# Antibody Fv variants against an ABM domain-containing protein

The target was an ABM domain-containing protein: MNHAIRVVAILQAKPGKAAELEAVLKAAVVPSRQEACCHEYTLHVDRENPGRFVFIETWSDMDAIERHRVTQHYGIMGAAAADLVQDKQVLLLNEVPGQ

The starting Fv, numbered sequentially along each chain, was: VH: QVQLQQSGPRLVRPSQTLSLTCAISGDSVNINFRVWSWIRQSPSRGLEWLGRTVYLVVWLNDYAVSVKSRITVNPDTSRNQFTLQLNSVTPEDTALYYCARQDRGGENPKEYFDYWGQGTLVTVSS VL: QSALTQPASVSGSPGQSITISCTGTSSDVRLIGAVSWYQQHPDKAPKVLLYEVSKRASGVSSRFSGSKSGNTASLTISGLQAEDQADYHCSSTLNRLINVFGGGTKLTVL

The two are predicted to dock like this:
């Protein structure tokens, strides 16, 4: 019953905060990839909006995502980003069957 | 080799501020995700985590609820150290105080204290 | 009142195995999933034995092992030796940012 879950996390930096936000988010990539049930964890910037960052993640199951969200590096990243982010969206996705 | 060296007074009077310093060698206080904590120990309460500071582009602090109104942990990058200030102390604050580093690991949660200072016994009494 | 409960003391004889428990005071299994164990001899700072429930820190004897069941983590010391007489502490993290310790267990080797 374990199904891989794709996560798309979209973060819009406040005006003038894009460089700081990039540094905070980028620092969390390696510790997150080292989590055993993390299959992908990559940071991207929107080609048309240099202040919009996107994590593309793949996790084994919801338990893996819940463990990720209680890690110290996740909590520290969130605290450091709190005053840098204007807007945030997180999508947890199932792949559409039959492709 | 990481070493944490503590300093500060061993006797503090009630209502005063307890101040301790932890000097770091073999590491830098401002390395991303490196967590620097103060922990105290007494016979009645055992080990008690008080708070920490951590650098991730900016400095972030978190404190135990029991001391949150009285505690400050300050990093000092130029001296490569971090300090504890605990205001308005009472005899209940008498304890052996440690500074400690938490190592950031691979799979969550490698959140253990890998290096400890030598300990400073602080007595709060008249 | 710690979120982690340990027995105040345990005892054993040389060569025996003993187990020290660390129980979350709620049924929050995530609290127990991150447990670390520390050994503390008199007048010394604590030293990590286990992390992530069952992983041994570098240089720690295989006589020390860890496990969990439900909301209880366990430290087992096999082949008990006189030098194992010490205080043992469990610890974990609340809400990602707040660390907690159990009350500690004094192990006496008889």

Every structure and binding outcome here was computed, and none was measured.

Step 1. Heavy Gln102Val put a short, branched side chain in CDR-H3. The starting Fv had no reliable pose, so its contacts were unknown. The mutation was a predicted loss for binding. The variant could not be placed reliably either, and the start remained the parent sequence.

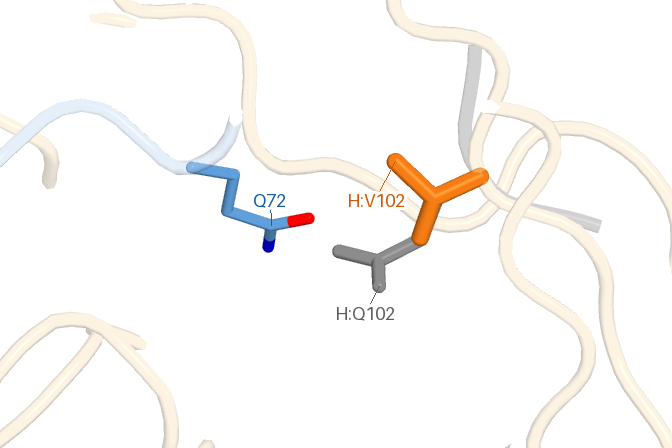
Heavy Gln102Val is shown with target Gln72, with the old side chain gray, the new one orange and target residues blue. Each close-up shows one of several predicted models, with close polar atoms joined by dashes; the text follows the consensus of the predictions, so the two can differ.

Step 2. Heavy Leu56Thr made a CDR-H2 residue with unknown partners smaller and more polar. The thing to know about this mutation is that it weakened the modelled interaction. No dependable pose emerged to explain why.

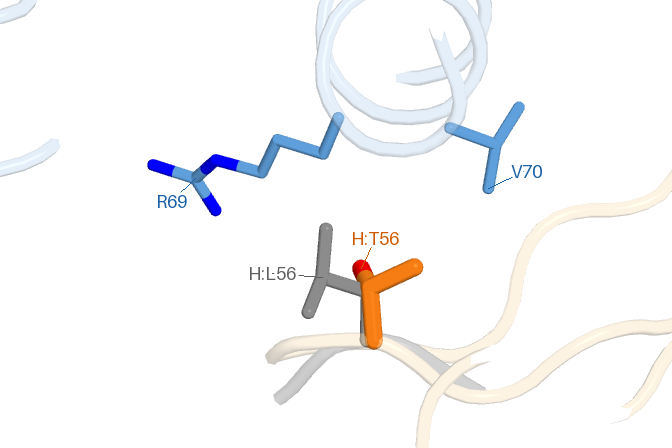
Heavy Leu56Thr is shown with target Arg69 and Val70, the old binder laid onto the new pose.

Step 3. Heavy Gly105Leu added a side chain in CDR-H3, where the glycine's contacts were undefined. There was reason to expect weaker binding. Leucine restricts a backbone more than glycine does, but the uncertain pose left the cause open.

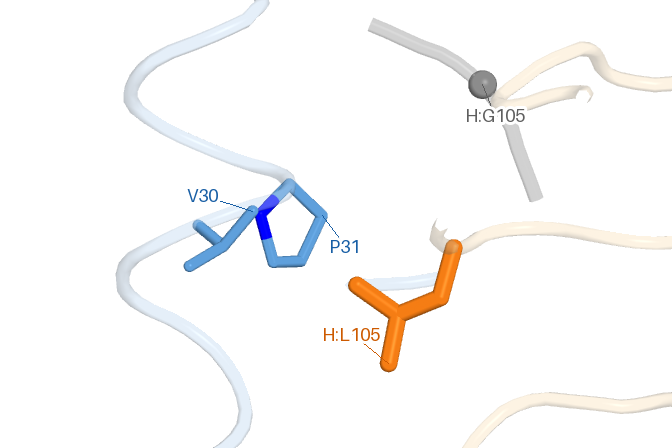
Heavy Gly105Leu is shown with target Val30 and Pro31, the old binder laid onto the new pose.

Step 4. Heavy Phe33Leu removed a CDR-H1 aromatic ring with no established contacts. This was a computed loss for binding. The model remained too unsettled to show why.

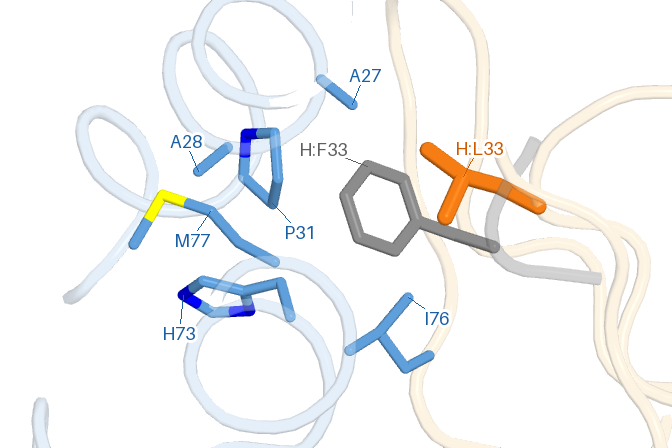
Heavy Phe33Leu is shown with target Ala27, Ala28, His73 and Ile76.

Step 5. Heavy Leu56Ala cut the unplaced CDR-H2 leucine back to a methyl group. The mutation weakened the predicted interaction. Lost hydrophobic surface may have mattered, though no trustworthy contacts supported that reading.

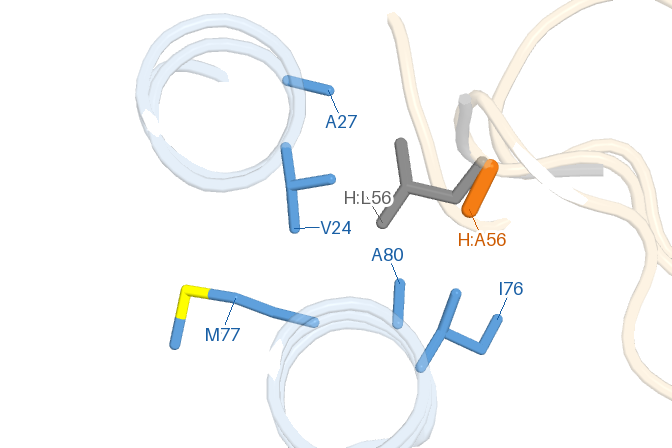
Heavy Leu56Ala is shown with target Ile76, Met77 and Ala80.

Step 6. Heavy Leu60Tyr introduced a ring and a hydroxyl at another CDR-H2 position with unknown partners. Binding was expected to be weaker. The tyrosine's place on the target was equally unclear.

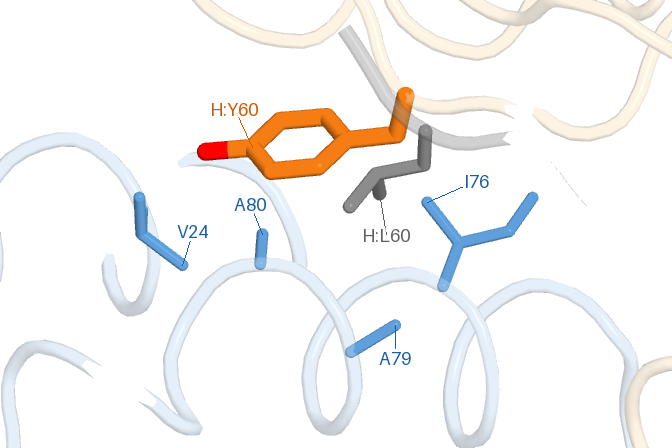
Heavy Leu60Tyr is shown with target Ile76, Ala79 and Ala80.

Step 7. Light Asn99Tyr exchanged a small CDR-L3 amide, its contacts undetermined, for an aromatic side chain. The result was a predicted loss for binding, with no firm pose to interpret.

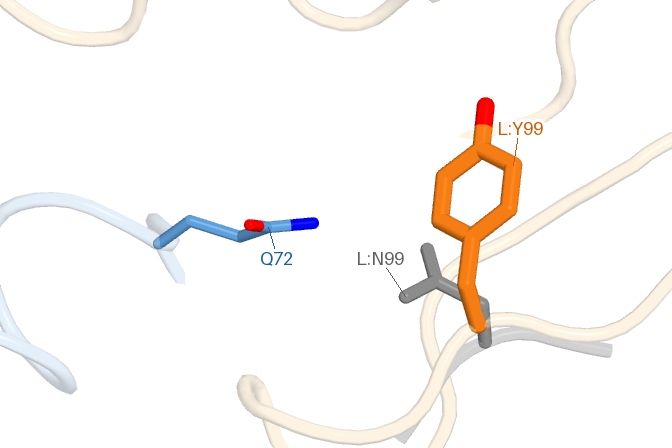
Light Asn99Tyr is shown with target Gln72.

Step 8. Heavy Gln102Ile replaced the unplaced CDR-H3 glutamine with a larger relative of valine. It weakened the computed interaction, and the pose stayed uncertain. Together with step 1, this suggested that branched hydrophobic residues suited the position poorly.

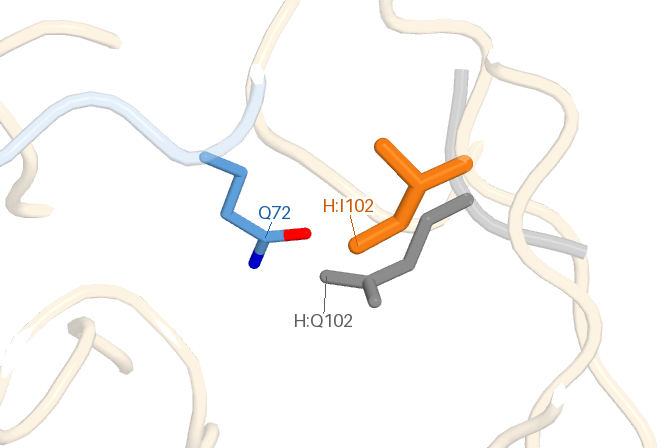
Heavy Gln102Ile is shown with target Gln72.

Step 9. Heavy Leu56Ile moved the branch point of the CDR-H2 leucine, whose partners were still unknown. There was reason to expect weaker binding. No reliable contacts appeared, but with threonine, alanine and isoleucine all trailing leucine, shape probably mattered beyond hydrophobicity alone.

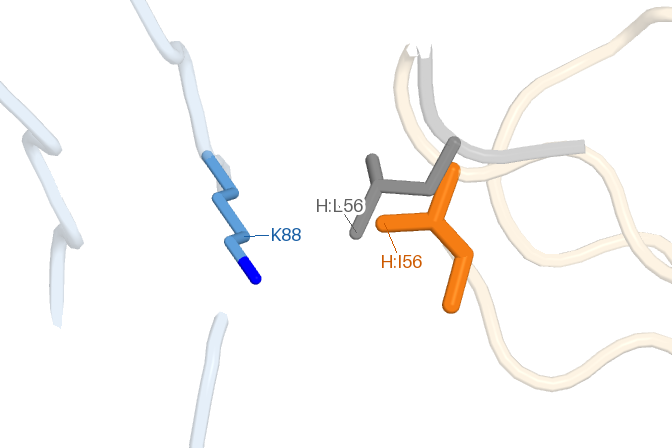
Heavy Leu56Ile is shown with target Lys88, the old binder laid onto the new pose.

Step 10. Heavy Glu111Tyr traded a CDR-H3 carboxylate with undefined contacts for a neutral ring. It was a modelled loss for binding, which the doubtful pose could not explain. The parent sequence was still the starting Fv.

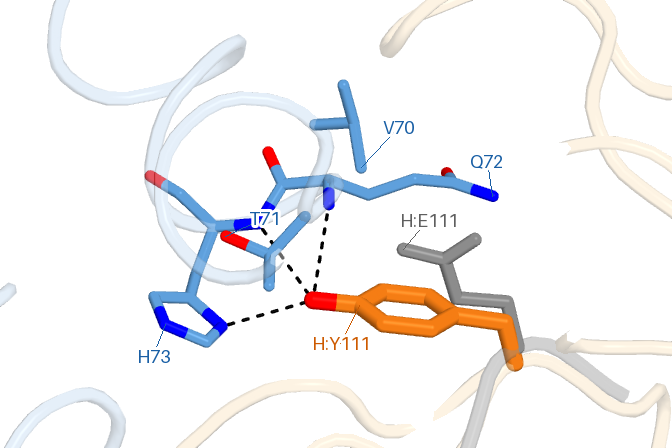
Heavy Glu111Tyr is shown with target Thr71, Gln72 and His73.

Step 11. Light Gly33Leu added a hydrophobic side chain in CDR-L1, where the glycine's contacts were undefined. The mutation strengthened the predicted interaction and entered the parent sequence. The Fv now adopted a credible pose, with the leucine against target Arg67. Packing along the nonpolar part of that arginine may have helped settle the light chain.

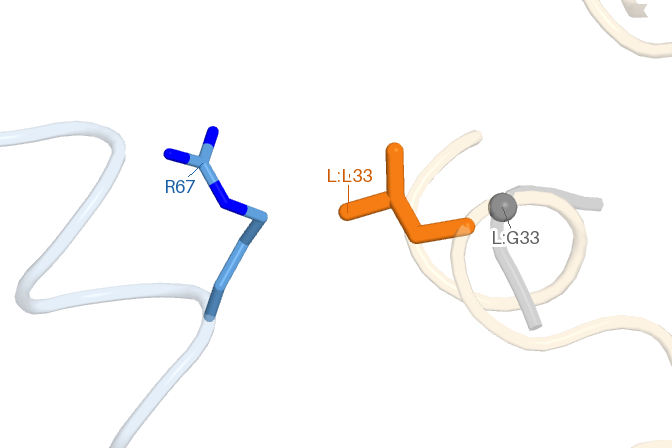
Light Gly33Leu is shown with target Arg67.

Step 12. Heavy Pro109Met replaced a CDR-H3 proline that lay against target Pro31 and Gln34. Binding was expected to be neither stronger nor weaker, and the parent sequence stood. Methionine kept only target Pro31, which heavy Phe33 now also touched. Heavy Glu111 gained contact with target Thr71 and a hydrogen bond to the backbone of target Gln72, while light Thr93 left Gln72. These shifts may have roughly cancelled.

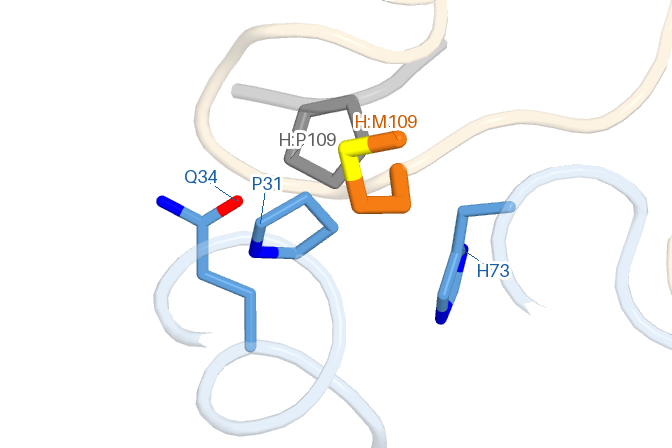
Heavy Pro109Met is shown with target Pro31, Gln34 and His73.

Step 13. Heavy Leu60Ile reshaped a CDR-H2 side chain resting on target Ala79 and Ala80. It was about binding-neutral in the prediction and was not kept. Isoleucine held both alanines and added target Ile76. Heavy Val58 reached target Ala80 and heavy Arg104 hydrogen-bonded to target His73, while light Thr93 lost target Gln72. The position seemed to accept either aliphatic shape, although the bulkier tyrosine had fared worse in the starting Fv.

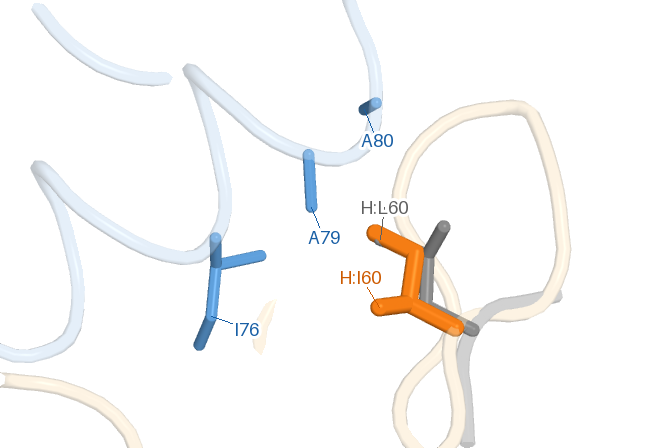
Heavy Leu60Ile is shown with target Ile76, Ala79 and Ala80.

Step 14. Heavy Gly106Phe put a large ring where CDR-H3 had only grazed target Val30, Pro31 and Gln34. The thing to know is that it greatly weakened the modelled interaction, so glycine stayed. The Fv no longer had a reliable pose. The loop may have lacked room for the ring, or needed a backbone shape that favors glycine.

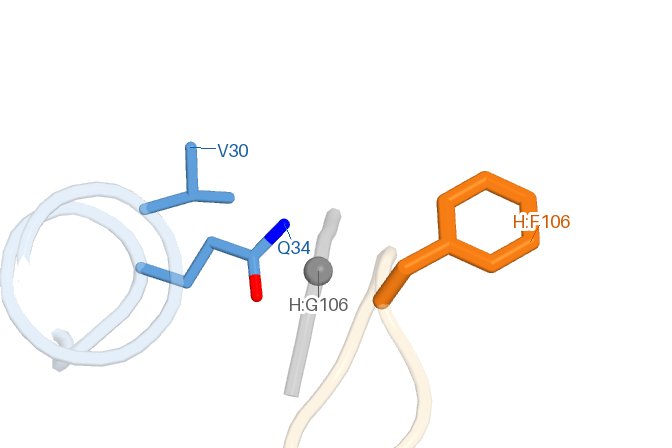
Heavy Gly106Phe is shown with target Val30 and Gln34.

Step 15. Heavy Phe33Val shrank the CDR-H1 residue nestled against target Ala27, Ala28, His73 and Ile76. There was reason to expect much weaker binding, and the mutation was dropped. The pose became uncertain. Since leucine had also lost ground in step 4, a broad aromatic ring was probably needed to span these helical stretches of the target.

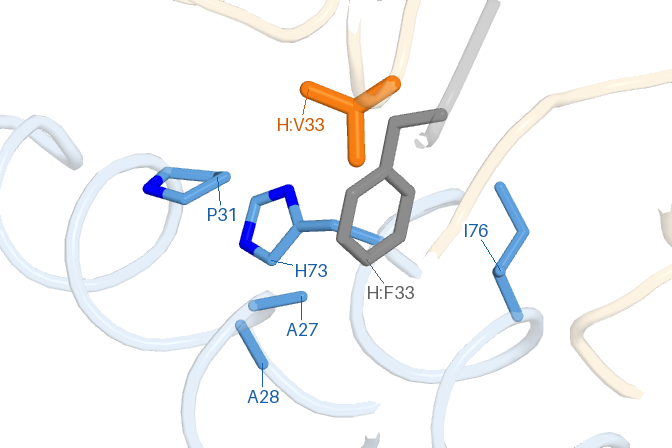
Heavy Phe33Val is shown with target Ala27, Ala28, His73 and Ile76.

Step 16. Heavy Val58Lys placed a long, positive side chain at a CDR-H2 position with no consistent target contact. It was a predicted gain for binding and joined the parent sequence. Lysine formed salt bridges with target Glu20 and Asp83, leaned on target Ala80 and hydrogen-bonded to its backbone. Heavy Pro109 also shifted from target Gln34 to His73. The likely benefit was reach and charge, letting lysine engage acidic residues that valine could not.

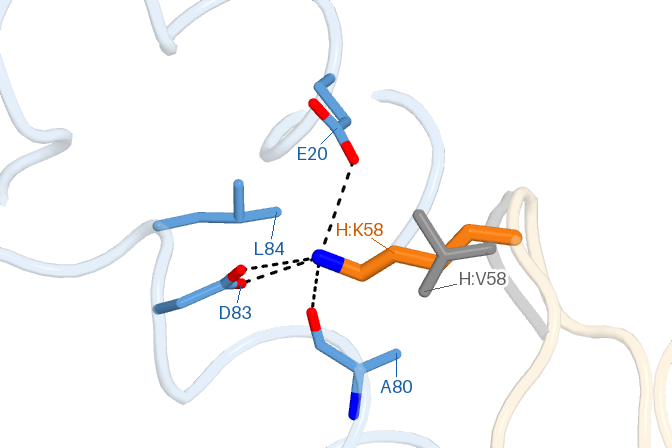
Heavy Val58Lys is shown with target Glu20, Ala80 and Asp83.

Step 17. Heavy Arg104Val shortened and neutralized a CDR-H3 residue lying against target Gln72 and Ile76. It greatly strengthened the computed interaction and was carried forward. Valine touched only target Gln72, but heavy Glu107 gained target Val30, heavy Glu111 gained target Thr71, and heavy Pro109 returned from target His73 to Gln34. Valine's own contact did not explain so large an effect. Removing the arginine's bulk or charge may have let the whole loop sit better.

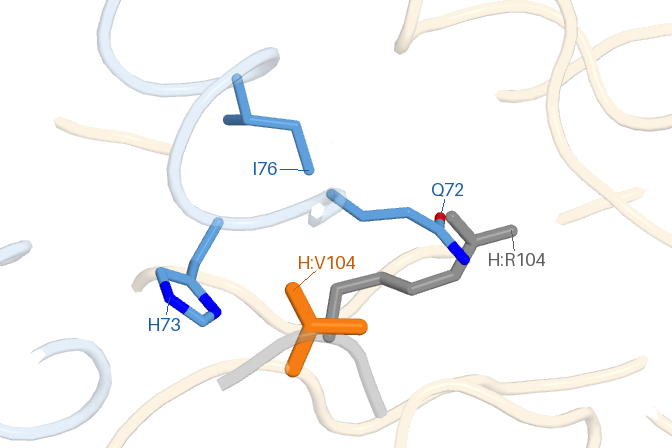
Heavy Arg104Val is shown with target Gln72, His73 and Ile76.

Step 18. Heavy Glu111Leu replaced a CDR-H3 glutamate that touched target Thr71 and Gln72 and hydrogen-bonded to the target's Gln72 and His73 backbone and His73 side chain. Binding was expected to be weaker, so the parent sequence was retained. Leucine merely brushed target Gln72. Heavy Gln102 gained a hydrogen bond to that residue, while target His73 gained one from the heavy Val104 backbone and contact with heavy Pro109. These apparently did not replace the carboxylate's bonding, a reading consistent with the tyrosine result in step 10.

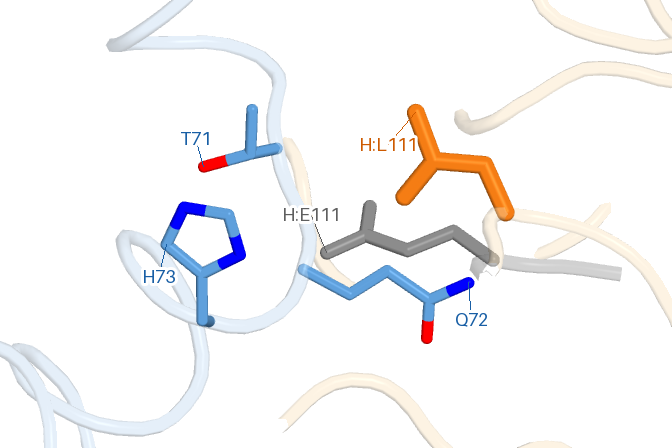
Heavy Glu111Leu is shown with target Thr71, Gln72 and His73.

The best design was light Gly33Leu + heavy Val58Lys + heavy Arg104Val, which had a well-defined modelled interface and far better predicted binding than the start: VH: QVQLQQSGPRLVRPSQTLSLTCAISGDSVNINFRVWSWIRQSPSRGLEWLGRTVYLVKWLNDYAVSVKSRITVNPDTSRNQFTLQLNSVTPEDTALYYCARQDVGGENPKEYFDYWGQGTLVTVSS VL: QSALTQPASVSGSPGQSITISCTGTSSDVRLILAVSWYQQHPDKAPKVLLYEVSKRASGVSSRFSGSKSGNTASLTISGLQAEDQADYHCSSTLNRLINVFGGGTKLTVL

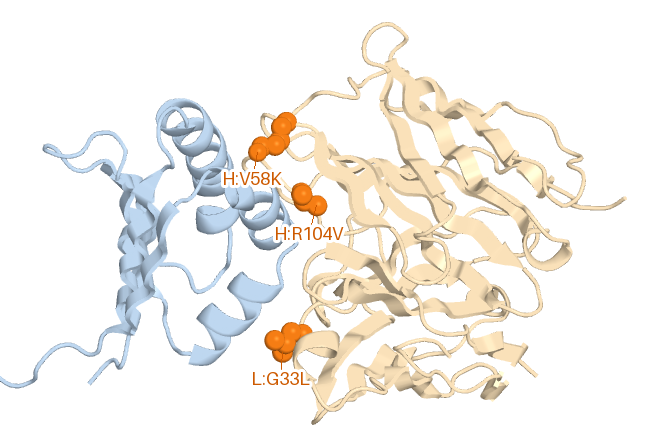
The final complex is shown with the target pale blue, the binder pale orange and side chains that differ from the start as orange spheres.

The predictions favored hydrophobic cover over the target's helices, supported by specific polar contacts. They preferred an aromatic ring at heavy 33, against target Ala27, Ala28, His73 and Ile76. In CDR-H2 they favored leucine at heavy 56, on target Ile76, Met77 and Ala80, leucine or isoleucine at heavy 60, on target Ala79 and Ala80, and lysine at heavy 58, pairing with target Glu20 and Asp83.

In CDR-H3 they favored a compact, neutral valine at heavy 104 and a hydrogen-bonding glutamate at heavy 111, both beside target Gln72. Leucine suited light 33, although its partners had moved from target Arg67 to Glu66 and Val70 in the final model. Light Arg96 and Leu97 covered more of the target between Arg69 and Ala79, but were never varied.

The clearest things to avoid, by these predictions, were bulk at heavy Gly106, a smaller aliphatic residue at heavy Phe33 and loss of the carboxylate at heavy Glu111. Heavy Gln102, heavy Gly105 and light Asn99 also outranked their replacements, but, as with heavy Leu56, those comparisons came from models without a reliable pose.